Designing a minibinder against a bacterial DUF1232 domain-containing protein

The target was a bacterial DUF1232 domain-containing protein: MPSASEFFSFIKKHAGNLPFVREAVALYFCAIDPDIPLWAKGLAVAAIVYLLLPTDAIPDFIPFAGWTDDAGVIASAIATIGGAMNDKHFQQADQFLNS

The binder began as: MKKLKLSKKEKKKIIKELKKLFKAIKKIFKKYGLDDEEGSKKALKLVFKYIKKYRNNPKLLAVYGELFLIVYDAINGDVDLDEGFDDLLKRIKQ

The predicted pose of the binder on its target:
Amino acid sequence: MPSASEFFSFIKKHAGNLPFVREAVALYFCAIDPDIPLWAKGLAVAAIVYLLLPTDAIPDFIPFAGWTDDAGVIASAIATIGGAMNDKHFQQADQFLNS
Amino acid sequence: MKKLKLSKKEKKKIIKELKKLFKAIKKIFKKYGLDDEEGSKKALKLVFKYIKKYRNNPKLLAVYGELFLIVYDAINGDVDLDEGFDDLLKRIKQ
């Protein structure tokens, strides 16, 4: 699991530039939720790790890297997670973003 | 959640592909070591390649999401890699 400090530092740094900030934060709260099925947790973690990995640190991802690829991966994770990620996780995201 | 249930035909195909991918992951860790940063990046990139491939297939995306978690946790010392993979196969087969 990516650490809370790594993730939330990334969010604070990039909040104005990310098209999916609310959704990314909700994904993180979904990932740490013990009641979420393993498949949903796995997708959430994968999306978060992909988002946190800088393109320069992973040169082999250059053809697939960029905010359009990031948005597509995050959107696919959210759509697949669907009902497992719900009002609770978005409320936690809203509370974080409004603090 | 019925969308995440796999047909018998889908199970056979995905199990074959997962075993092939897992062998490739184990080769990476044999070469680099489980604690090695470069090997860890290669292993995670390899799984993520399949996540991107199946981004429009929720059932398969979920399966490779679970595999990603297993590999990630194994790199961090929280899960035994072989045990985690065997558990994934059991869940797919049920």

All structures and binding effects here were predicted by a model, not measured in experiments.

The first round changed the binder's leucine 61 to lysine, phenylalanine 68 to methionine and arginine 91 to proline. Leu61 had rested against target Leu43, Ser76 and Thr80, and Phe68 against Ala46 and Val49, while Arg91 grazed Leu38. The trio was expected to reduce affinity sharply. No reliable complex emerged, perhaps because a charge entered a greasy patch or proline disturbed the fourth helix.

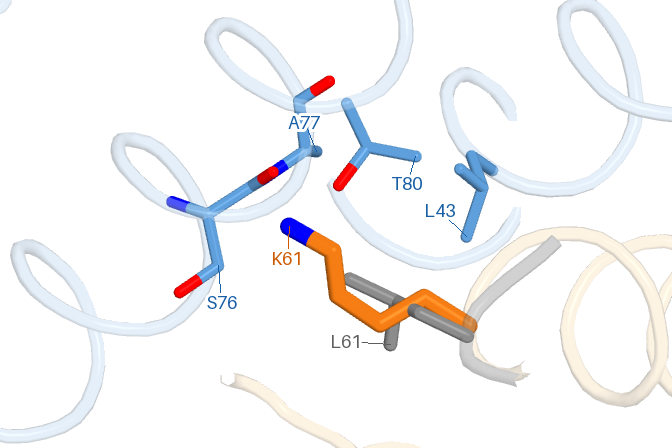
Leucine 61 to lysine on the earlier pose, with the old side chain gray, the new orange, and target Leu43, Ser76 and Thr80 blue. The close-ups each come from a single predicted structure, whose polar contacts are dashed; the text counts only contacts that most of the models share.

Next came lysine 52 to arginine, arginine 55 to glutamine and leucine 61 to phenylalanine. Lys52 had touched target Val73, and Arg55 had made a backbone hydrogen bond with target Ser76. By the model, binding became far less likely. The binder's placement was uncertain; a ring at 61 may have been too bulky.

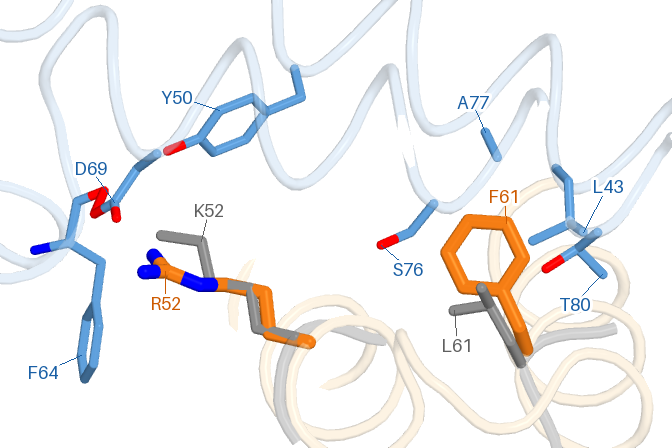
Lysine 52 to arginine and leucine 61 to phenylalanine on the earlier pose, near target Leu43, Tyr50 and Ser76.

Round three changed lysine 41 to leucine and lysine 45 to isoleucine, second-helix positions without steady target contacts. This was expected to hurt. The model found no convincing arrangement, leaving no contacts to explain why.

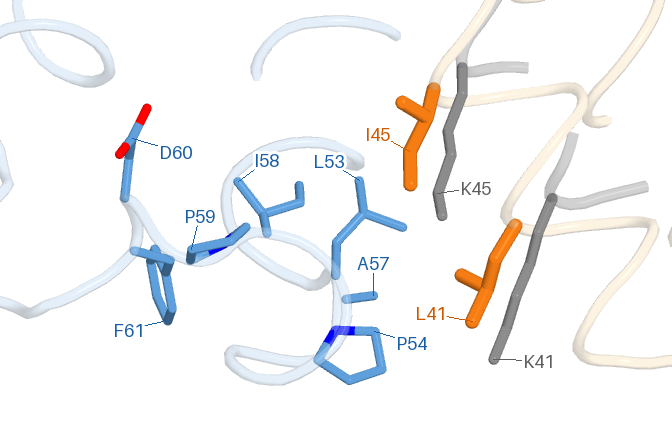
Lysine 41 to leucine and lysine 45 to isoleucine, with target Leu53, Pro54 and Ile58.

Round four combined arginine 55 to histidine, leucine 61 to isoleucine and alanine 62 to valine. Ala62 had sat against target Trp39. A large loss of affinity was predicted. Docking became unreliable, possibly because side chains that branch near the backbone fitted this helix poorly.

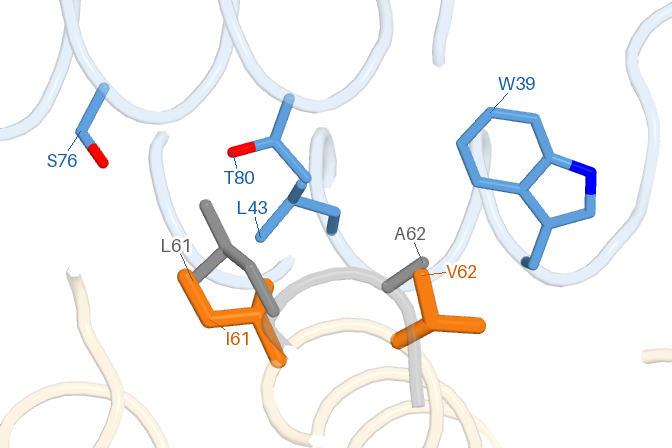
Leucine 61 to isoleucine and alanine 62 to valine, beside target Trp39 and Leu43.

Round five changed only glycine 65 to histidine, where the third helix brushed target Gly42 and Leu43. It was expected to hurt badly. No dependable complex remained, suggesting that the two surfaces lay too close to admit a ring.

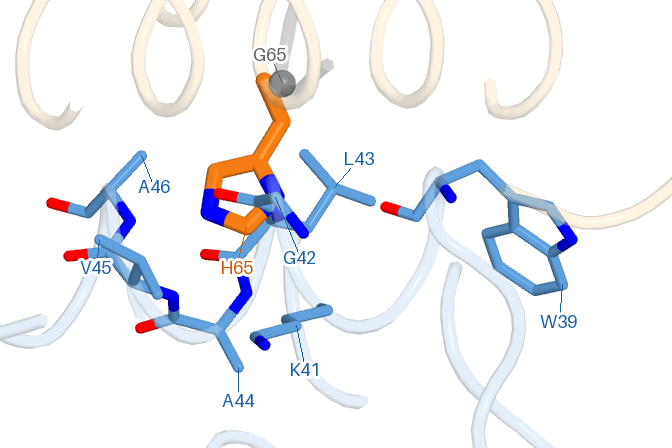
Glycine 65 to histidine on the earlier pose, facing target Gly42 and Leu43.

Then came tyrosine 72 to phenylalanine, at a ring lying against target Met1, Pro2 and Val49. The model judged binding far less likely and could not place the binder with confidence. The hydroxyl seemed important, though the starting contacts did not show why.

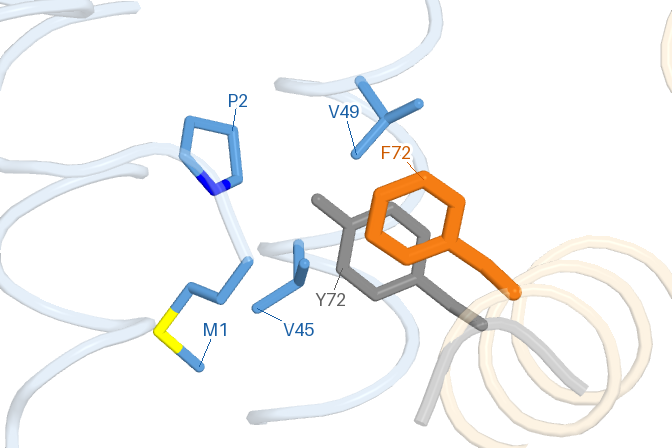
Tyrosine 72 to phenylalanine, near target Met1, Pro2 and Val49.

Round seven, still from the starting design, changed phenylalanine 68 to tyrosine, beside target Ala46 and Val49. This was expected to enhance affinity, and it became the parent sequence. Tyr68 kept Val49 while the binder shifted, bringing its Lys3, Ile51 and Arg55 onto target Trp39, Ala46 and Tyr50, respectively, and taking its Ala62 and Glu66 off Trp39. Accommodating the hydroxyl may have favored this new seating.

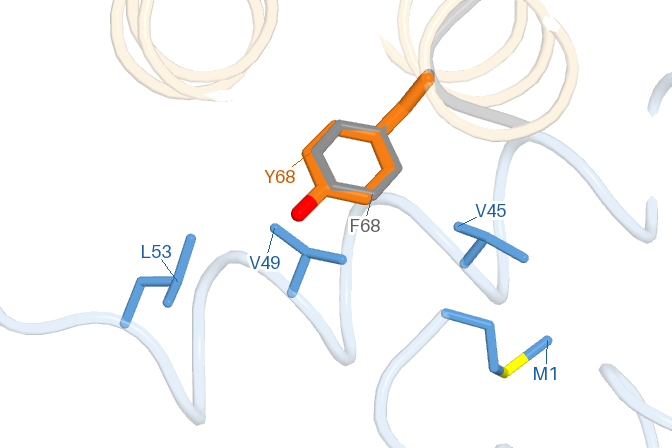
Phenylalanine 68 to tyrosine near target Val49 and Leu53, with the old binder overlaid on the new pose.

Round eight paired glutamate 66 to methionine with leucine 69 to aspartate. Glu66 had touched target Leu38, and Leu69 target Lys41 and Val45. The pair was expected to help and was carried forward. Met66 covered target Leu38 and Trp39, while Asp69 formed a salt bridge with target Lys41 and a hydrogen bond to the backbone of target Met1. Each plausibly suited its surroundings, one greasy and one polar.

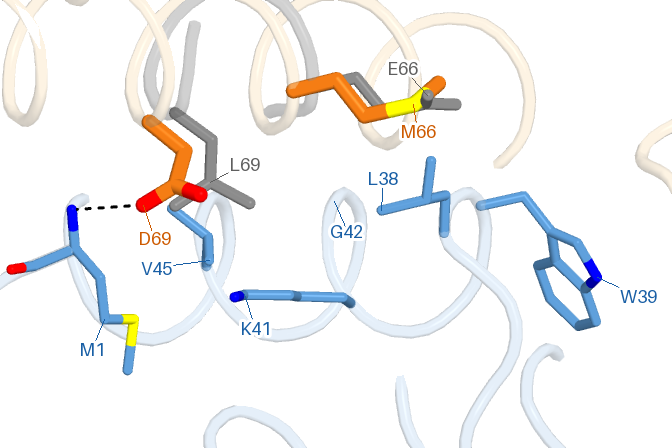
Glutamate 66 to methionine and leucine 69 to aspartate, with target Met1, Leu38, Trp39 and Lys41.

Round nine made three changes: lysine 3 to glutamate, lysine 5 to glycine and phenylalanine 48 to lysine. Lys3 had grazed target Trp39, Lys5 had no steady partner, and Phe48 lay against target Val49, Tyr50 and Leu53. Binding became more likely by the model, so all three entered the parent sequence. Lys48 retained Val49 and Leu53, probably through its hydrocarbon stem, while Glu3 and Gly5 made no lasting contact. No single change could be credited.

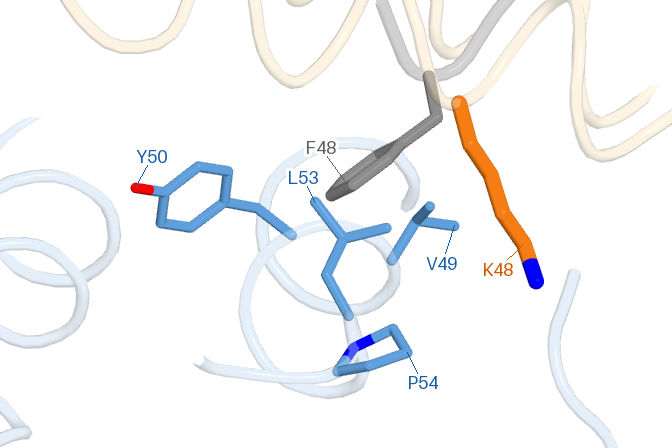
Phenylalanine 48 to lysine, beside target Val49, Tyr50 and Leu53.

Round ten changed the binder's methionine 1 to asparagine and glycine 65 to alanine. The methionine had skimmed target Trp39, and the glycine target Gly42, Val45 and Ala46. Affinity was expected to fall steeply. No trustworthy complex appeared; given the histidine result, even a methyl at 65 may have been too much.

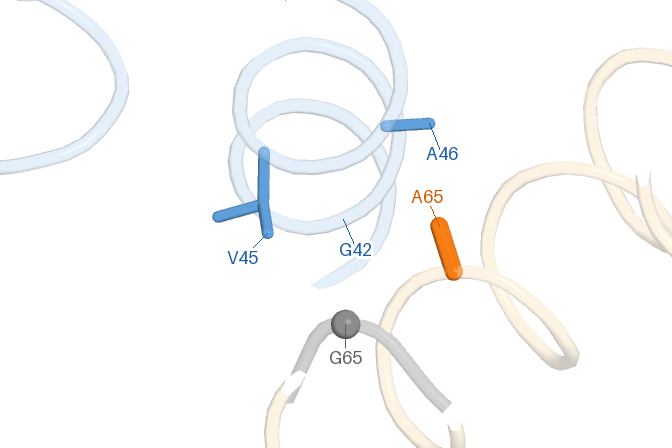
Glycine 65 to alanine, facing target Gly42, Val45 and Ala46.

Round eleven tried methionine 1 to tryptophan, near target Trp39, with aspartate 69 to leucine, at the hydrogen bond to target Met1. Together they were expected to hurt greatly. The tryptophan met Trp39, and Leu69 touched target Met1 and Lys41, but the hydrogen bond vanished, a likely source of the loss.

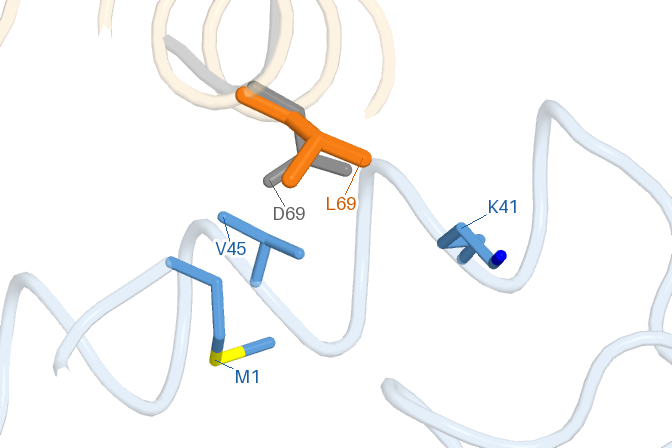
Aspartate 69 to leucine, among target Met1, Lys41 and Val45.

Round twelve changed lysine 52 to glutamate and alanine 62 to methionine, which had touched target Leu53 and Leu43, respectively. Predicted affinity stayed about the same, and the parent sequence was kept. Both contacts survived and Met62 also reached target Trp39, but binder Tyr72 lost a hydrogen bond to target Met1, perhaps offsetting the gain.

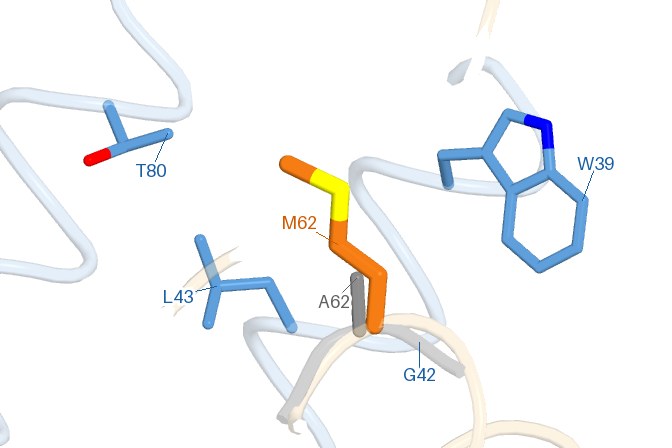
Alanine 62 to methionine, near target Trp39 and Leu43.

Next were lysine 2 to histidine, at a loop position with no steady partner, and tyrosine 68 to phenylalanine, against target Val49. The model found binding less likely. Phe68 still touched Val49, so contacts did not explain it, but the result echoed the earlier preference for tyrosine.

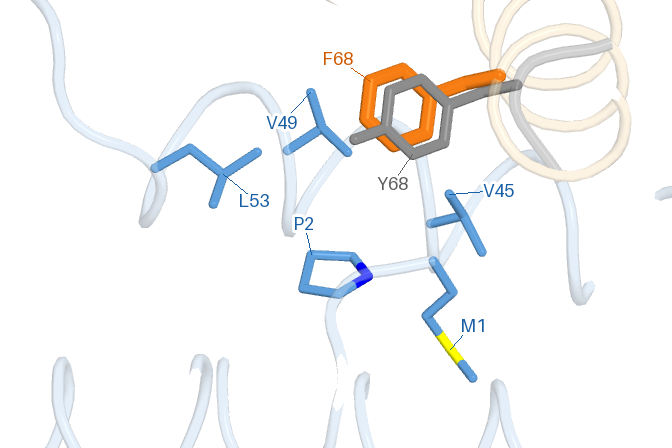
Tyrosine 68 to phenylalanine, with target Val45, Val49 and Leu53.

Round fourteen changed methionine 66 to tryptophan, over target Leu38 and Trp39. This was expected to reduce affinity. Trp66 kept only Leu38, suggesting that a rigid ring could not follow the surface as flexible methionine had.

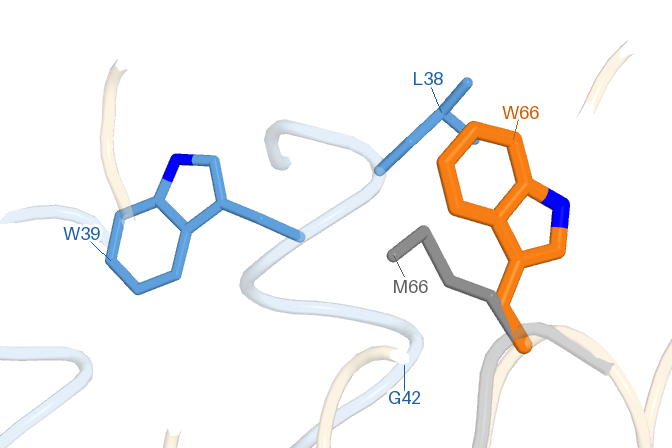
Methionine 66 to tryptophan, beside target Leu38 and Trp39.

Round fifteen brought leucine 4 to methionine and proline 58 to tyrosine. Leu4 had leaned on target Trp39, and Pro58 on target Leu43 and Thr80. The combination was expected to hurt. Both positions kept their partners, leaving the cause unclear, although binder Tyr72 again lost its hydrogen bond.

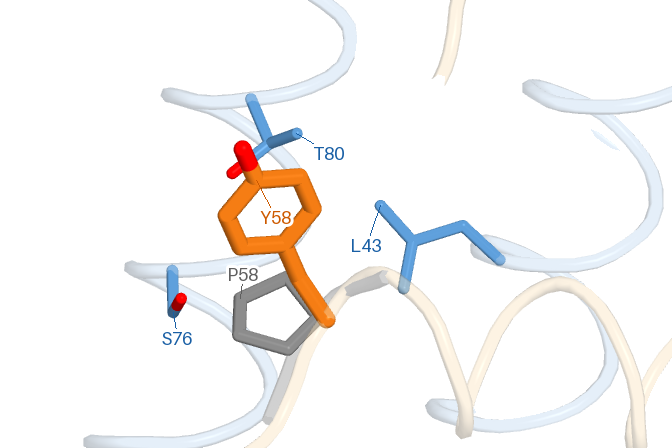
Proline 58 to tyrosine, near target Leu43, Ser76 and Thr80.

Round sixteen joined leucine 61 to lysine with aspartate 69 to tryptophan. Leu61 had nestled against target Leu43 and Ala46, and Asp69 against target Met1 and Val45. Binding was far less likely by the model. No credible placement emerged, and either a buried charge or an oversized ring could have been responsible.

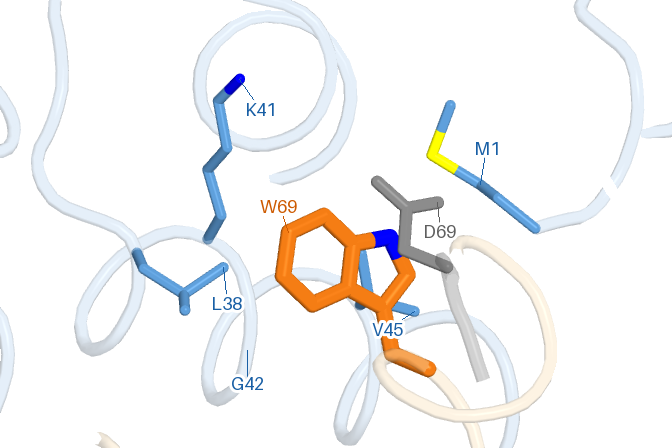
Aspartate 69 to tryptophan, among target Met1, Lys41 and Val45.

Round seventeen changed tyrosine 68 to glycine, at the contact with target Val49. It was expected to reduce affinity greatly. Gly68 only grazed Val49, and the binder shifted, pulling its Lys48 and Ile51 off that residue. The ring had probably helped seat the binder.

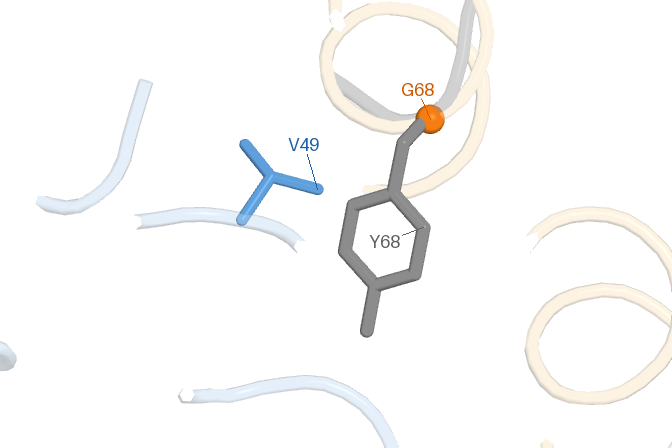
Tyrosine 68 to glycine at target Val49, with the old binder overlaid on the new pose.

The best design came from round nine, carrying Glu3, Gly5, Lys48, Met66, Tyr68 and Asp69. By the model, it was far more likely to bind than the starting design, with a confidently predicted interface.

Its sequence was: MKELGLSKKEKKKIIKELKKLFKAIKKIFKKYGLDDEEGSKKALKLVKKYIKKYRNNPKLLAVYGMLYDIVYDAINGDVDLDEGFDDLLKRIKQ

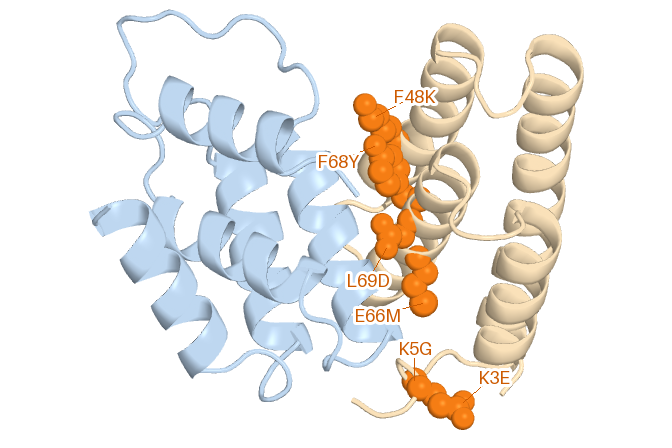
The final complex, with the target pale blue, the binder pale orange and changed side chains as orange spheres.

The predictions favored a binder that laid its third helix along the target's hydrophobic face. Binder Pro58, Leu61 and Ala62 gathered around target Leu43, flexible Met66 covered target Leu38 and Trp39, and Tyr68 met target Val49. Alongside, binder Lys48, Ile51, Lys52 and Arg55 offered hydrocarbon surface to the target's Val49, Tyr50 and Leu53 patch. Near the target's amino terminus, the model preferred side chains able to hydrogen bond, the binder's Asp69 and Tyr72.

The predictions also favored leaving the binder's position 65 as glycine. They argued against removing the hydroxyl at 68 or 72 and against tryptophan at 66. Replacing Leu61 or putting a greasy residue at 69 looked unfavorable too, though that evidence came only from combined changes.